Designing a nanobody against an SCF ubiquitin ligase subunit

How does a binder hold a surface that mixes oily side chains, acidic groups and exposed backbone? Hydrophobic patches call for close packing, while polar atoms need partners to replace the water they lose. That is the problem at this site on a subunit of the SCF E3 ubiquitin ligase complex, and the binder is a nanobody. All structures and outcomes here are computed, with nothing measured in an assay.

The target sequence: MANTTTASSEKSISITTSDGITMNVPRPVAERSILIKNLLEDLGGESEESIPIPNVNEAVMKKVLEWCEHHRSDPPATQDDDSDSRKKSTDIDEWDQKFMQVDQEMLFEIILAANYLDIKALLDVGCKTVANMIKGKSPDEIRKTFNIQNDFTPEEEEQIRRENEWAEDR

The starting nanobody: QVQLVETGGGLVQPGGSLRLSCTASGFTLDKKHPTWYRQAPGKQRELVAVIYRRGNIPNYTDSVRGRFTISRDNTKNMVYLQMNSLKPEDTAVYYCNVNYLASWGQGTQVTVSS

A model of the two together, with the target as the first chain:
Amino acid sequence: MANTTTASSEKSISITTSDGITMNVPRPVAERSILIKNLLEDLGGESEESIPIPNVNEAVMKKVLEWCEHHRSDPPATQDDDSDSRKKSTDIDEWDQKFMQVDQEMLFEIILAANYLDIKALLDVGCKTVANMIKGKSPDEIRKTFNIQNDFTPEEEEQIRRENEWAEDR
Amino acid sequence: QVQLVETGGGLVQPGGSLRLSCTASGFTLDKKHPTWYRQAPGKQRELVAVIYRRGNIPNYTDSVRGRFTISRDNTKNMVYLQMNSLKPEDTAVYYCNVNYLASWGQGTQVTVSS
Repeated sequence: MANTTTASSEKSISITTSDGITMNVPRPVAERSILIKNLLEDLGGESEESIPIPNVNEAVMKKVLEWCEHHRSDPPATQDDDSDSRKKSTDIDEWDQKFMQVDQEMLFEIILAANYLDIKALLDVGCKTVANMIKGKSPDEIRKTFNIQNDFTPEEEEQIRRENEWAEDR
Repeated sequence: QVQLVETGGGLVQPGGSLRLSCTASGFTLDKKHPTWYRQAPGKQRELVAVIYRRGNIPNYTDSVRGRFTISRDNTKNMVYLQMNSLKPEDTAVYYCNVNYLASWGQGTQVTVSS
């Protein structure tokens, strides 16, 4: 009886980032992105060509995929959990806290990418991280942190605001 | 010879429109994901629009969503980029590609200026 290591023999997919870099990614890792999962379902098994993905360059995609690899075995996110008021903005596990120890520009890029790629859990962690950065700051300091001309969507700004308000109320 | 040739660029006023064409020769587009990229002077090349194989699932970088439309005609082995409501920020050389391990074409210059 062969003593076979249960190393993953999972299929990988090829994606091409917005700056034109091709990356090979295990399919379960890539499918933590709902955008990519739906695209793969729509394309089926007919294409072996690299799949170009807009909006996310290599540097940001590497960070996003690092997070997705660590969380590849997490239970599927439920869409109803957005309203769970028992979660605090500071309730981020230790690995995620370390992962988010990046410069502010990269942090904002990760948040934008998570929203675009529809990776809800990563978006939540990113928005909580930003909420913690601005806790206790004046409106002027918050404006400086966000730079009123930043690229956050209204949805992302609202989520950050909600997380900050809950943290301060508690 | 495998080749992608971009045409249709030009000078246009802000708010104007242009239609870019990309002609493929030496291979067929039908199982590829034709993609438009652009590169402004001093900047990195960036993906603008992709149309995924066998048709009709387009995707766009956020800065052009709603203004640009990518399409393909597999019978003519061509890909198009309809660019509406052009802004000075859209000024760049535009390239099409389906295998960016291959060399890039000459591109087509789009200049948006008043």

Numbering is sequential along each chain rather than by an antibody scheme. The site combines a helix bearing target L39, D42 and L43 with a loop running through target S47, E49 and P52 to N55. Every replacement is made in the nanobody, on the running best, which at first is the starting design.

What does N59I do in CDR2, the second binding loop? The candidate ranks lower and is set aside. The original asparagine rests against target P54 and hydrogen bonds to target Y116. Isoleucine's side chain cannot make that bond, which may be why no reliable binding pose emerges.

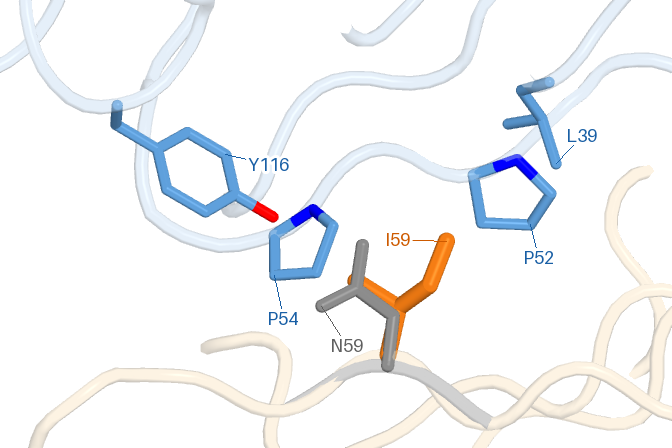
N59I overlaid on the earlier pose near target L39, P54 and Y116, with the old side chain gray, the new one orange and target residues blue. Each close-up shows one of several predicted models, with close polar atoms joined by dashes; the discussion ignores those that don't recur across predictions.

How does Y52L, also in CDR2, fare? It brings a large predicted loss. The tyrosine lies against target L39, I51 and P52 and hydrogen bonds to that proline's backbone. Leucine is hydrophobic but shorter and has no hydroxyl, and the model cannot place this candidate with confidence.

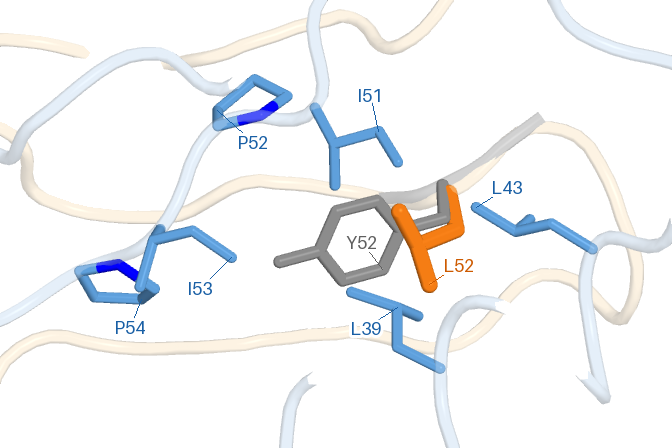
Y52L overlaid on the earlier pose near target L39, I51 and P52.

What about V50F, nearby in the nanobody? The modelled interaction gets much weaker, and the pose becomes uncertain. Valine sits against target P52, and a phenyl ring plausibly needs more room than that contact allows.

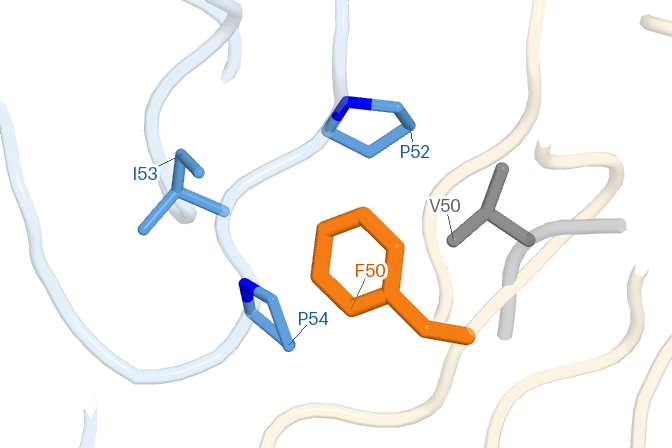
V50F beside target P52, I53 and P54.

How does N59Y compare? It scores far below the starting design, with no dependable pose. Tyrosine can hydrogen bond, but its long ring probably cannot reproduce asparagine's fit between target P54 and Y116.

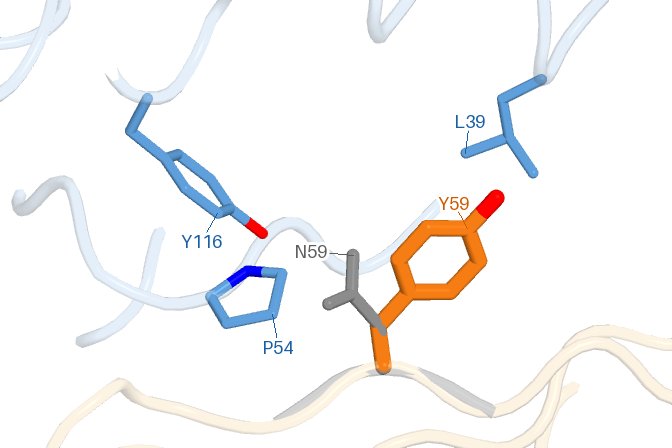
N59Y overlaid on the earlier pose near target L39, P54 and Y116.

What follows from R53S in CDR2? This candidate ranks higher and becomes the running best. Arginine lay against target S47, whereas serine only grazes target L43. The contacts do not explain the gain, though shedding a long, flexible side chain may help the loop settle.

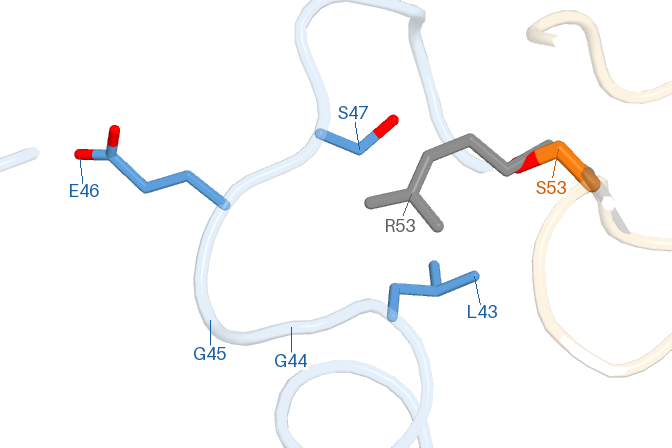
R53S beside the target stretch from L43 to S47.

Where does N59L land? It ranks lower, so the asparagine stays. Leucine keeps the contact with target P54 and reaches target L35, but gives up the hydrogen bond to target Y116. Together, the three replacements suggest that a compact polar group suits this position better than added hydrophobic surface.

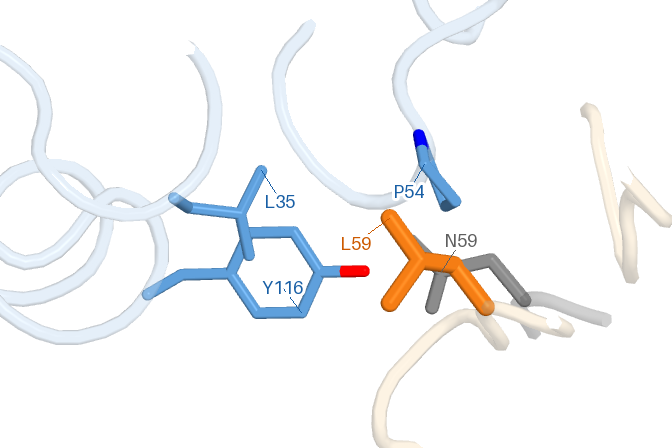
N59L beside target L35, P54 and Y116.

What happens with H33L in CDR1? The predicted loss is large, and no convincing pose remains. Histidine touches target L43 and P52 while hydrogen bonding to target S47. Leucine offers neither a flat ring nor a polar atom, and either absence could matter.

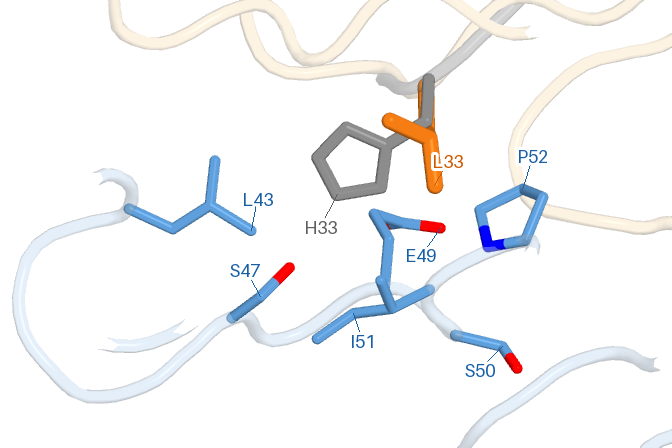
H33L overlaid on the earlier pose near target L43, S47 and P52.

Does K32R, next door in CDR1, make a difference? The modelled interaction gets stronger, and this becomes the running best. Both lysine and arginine lie against target E49 and form a salt bridge with it. The new contacts appear in CDR3, where nanobody N99 and Y100 gain backbone hydrogen bonds to the same glutamate, and N99 also packs against it. Arginine's broad charged tip may hold E49 where these partners can reach it.

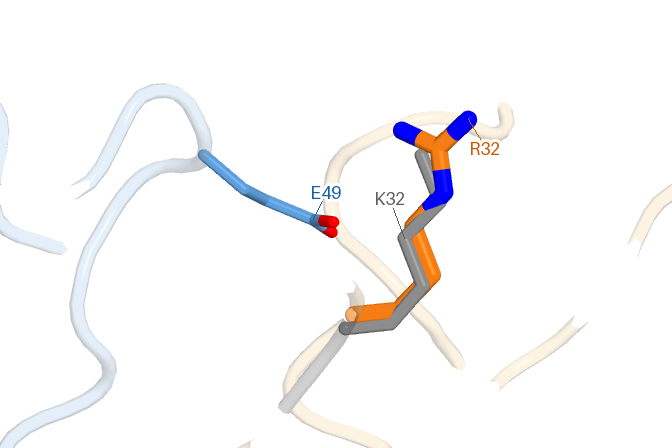
K32R beside target E49.

And arginine in CDR2, as Y52R? It ranks far lower, without a trustworthy pose. In the running best, the tyrosine touches target L43 as well as L39, I51 and P52. Arginine can donate hydrogen bonds, but its charge is probably unwelcome among these oily neighbours.

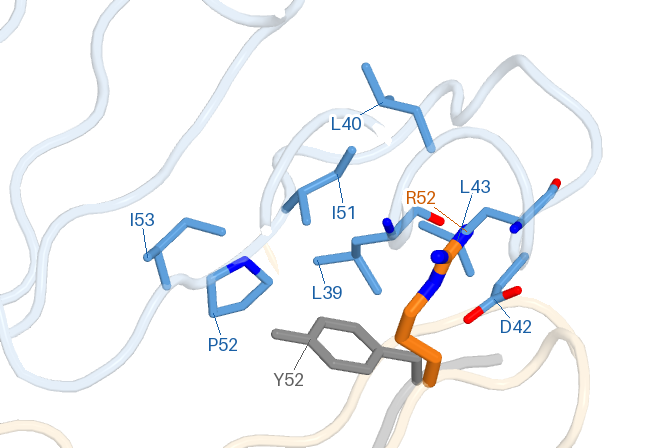
Y52R overlaid on the earlier pose near target L39, L43, I51 and P52.

How does Y52M do? It scores far below the running best, and its placement is uncertain. Methionine is hydrophobic and adaptable, yet it lacks both the rigid ring and a donor for the backbone of target P52. Oiliness alone seems insufficient here.

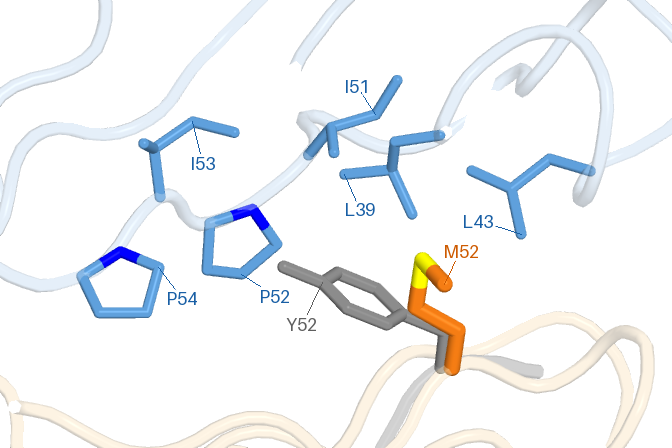
Y52M overlaid on the earlier pose near target L39, L43, I51 and P52.

What comes of R54S+N99Y, spanning CDR2 and CDR3? The pair gives a predicted loss and is dropped. Serine keeps arginine's contact with target L43 and adds a hydrogen bond to the backbone of target D42. Tyrosine preserves asparagine's contacts with target E49 and S50, but trades a hydrogen bond to target T22 for packing. With bonds both gained and lost, neither replacement can be singled out.

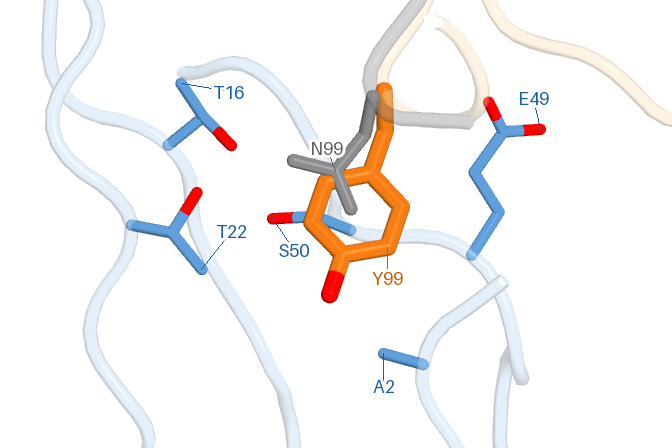
N99Y beside target T22, E49 and S50.

What does Y52F, which removes a single oxygen, do? The modelled interaction gets far weaker, leaving no clear pose. Phenylalanine retains the ring that meets target L39, L43, I51 and P52. The missing hydroxyl, the likely donor to the backbone of target P52, therefore looks essential.

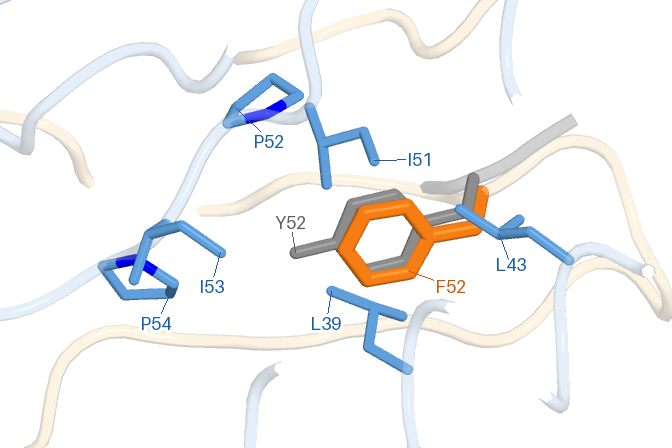
Y52F overlaid on the earlier pose near target L39, L43, I51 and P52.

How does H33F+V98K, in CDR1 and CDR3, turn out? It ranks far lower and cannot be reliably placed. Histidine was nestled among target L43, E49, I51 and P52, bonded to target S47, while valine only brushed target E49. Losing histidine's polar ring would fit the H33L result, but the new lysine may contribute too.

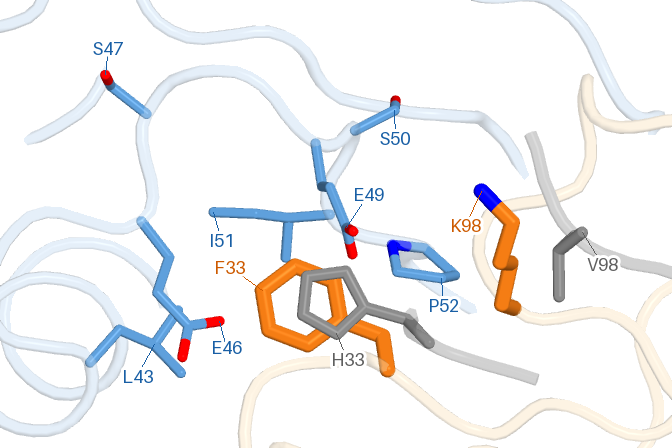
H33F+V98K beside target L43, S47, E49 and P52.

What about K31L+Y100H, in the same two loops? This pair brings a large predicted loss and an uncertain pose. Lysine made only glancing contact with target E49, and tyrosine had a backbone hydrogen bond to it. Those contacts offer little explanation, although either replacement might disturb the loops around that glutamate.

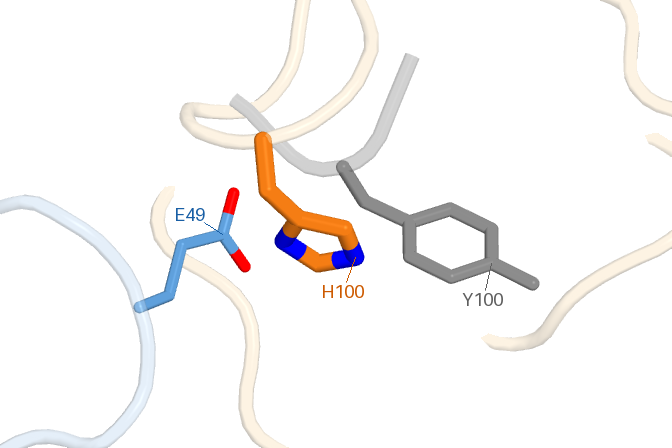
Y100H overlaid on the earlier pose near target E49.

How does R54K+N99P compare? It scores above the running best and takes its place. Lysine touches target L43 as arginine did. Proline still lies against target E49 and S50 but loses asparagine's hydrogen bonds to target T22 and E49, while nanobody H33 gains a backbone hydrogen bond to E49. Proline may stiffen CDR3 in a useful shape, though the credit belongs to the pair.

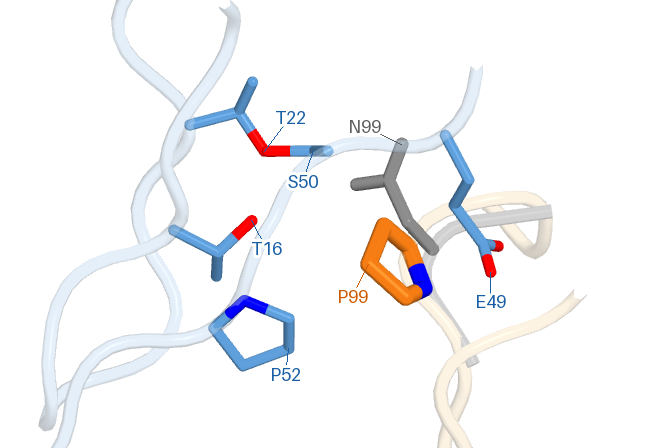
N99P beside target T22, E49 and S50.

What does Y52F do on this new background? Again it ranks far lower, with no secure pose. The tyrosine here meets target L39, L43 and I51 and still bonds to the backbone of target P52. The repeat supports the inference that its hydroxyl matters.

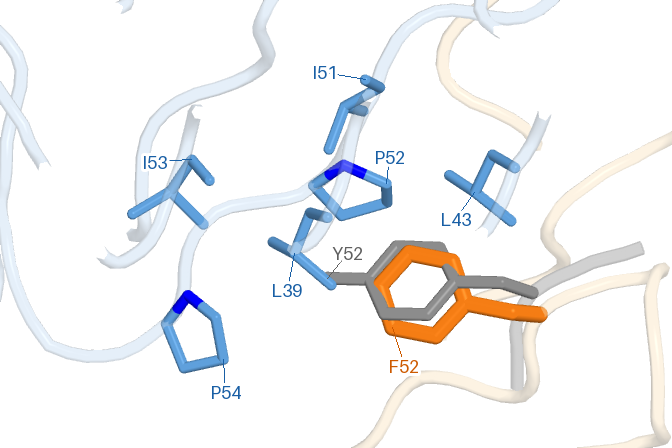
Y52F beside target L39, L43, I51 and P52.

What is the effect of R32F+P99V? The modelled interaction gets weaker, and the running best stands. Phenylalanine loses the salt bridge and hardly reaches target E49. Valine keeps target S50 and picks up target T16, but also leaves E49. Both replacements withdraw from that glutamate, a plausible shared cause.

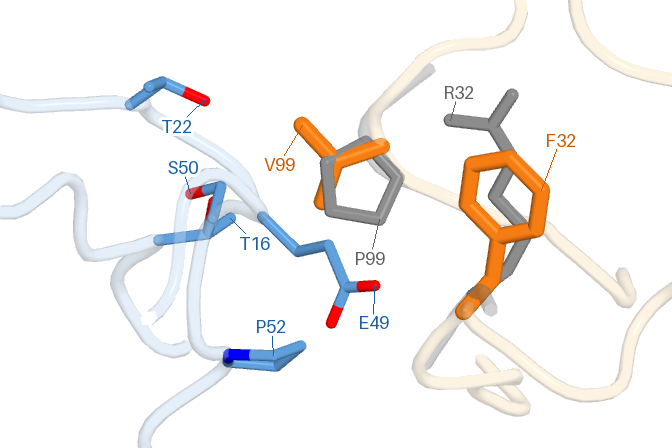
R32F+P99V beside target T16, E49 and S50.

The best design overall carries K32R+R53S+R54K+N99P. It ranks far higher than the start, and its interface is predicted with confidence.

Its sequence: QVQLVETGGGLVQPGGSLRLSCTASGFTLDKRHPTWYRQAPGKQRELVAVIYSKGNIPNYTDSVRGRFTISRDNTKNMVYLQMNSLKPEDTAVYYCNVPYLASWGQGTQVTVSS

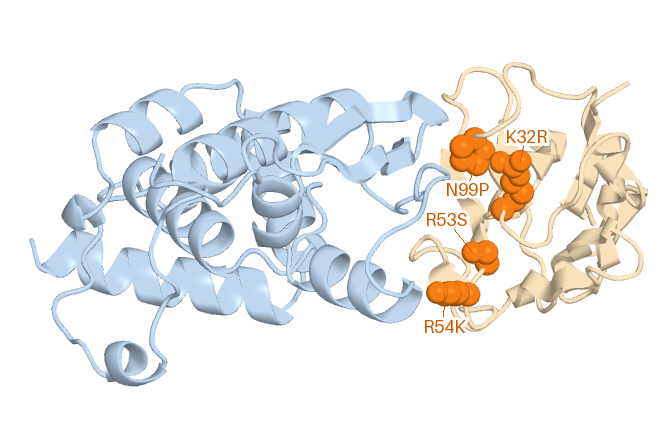
The whole final complex, with the target pale blue, the nanobody pale orange and the side chains that differ from the start as orange spheres.

So what does this target want from a binder? The predictions most clearly favor tyrosine at nanobody position 52, with a ring for target L39, L43 and I51 and a hydroxyl for the backbone of target P52. They favor surrounding target E49 with a salt bridge from nanobody R32 and backbone hydrogen bonds involving H33 and Y100, with H33 also bonding to target S47.

Compact side chains are favored elsewhere in the nanobody: valine at 50, serine at 53 and asparagine at 59, although the asparagine's bond to target Y116 is absent from the final model. Nanobody K54 and P99 are supported only as a pair. The framework adds contacts that no candidate tests, with Y37 on target G20, L47 on target S18, P52 and P54, and T61 and D62 bonding to target N55.

The predictions argue against adding bulk at nanobody positions 50 and 59, placing charge among the target's leucines at position 52, and swapping the polar groups at 33, 52 or 59 for plain hydrocarbon.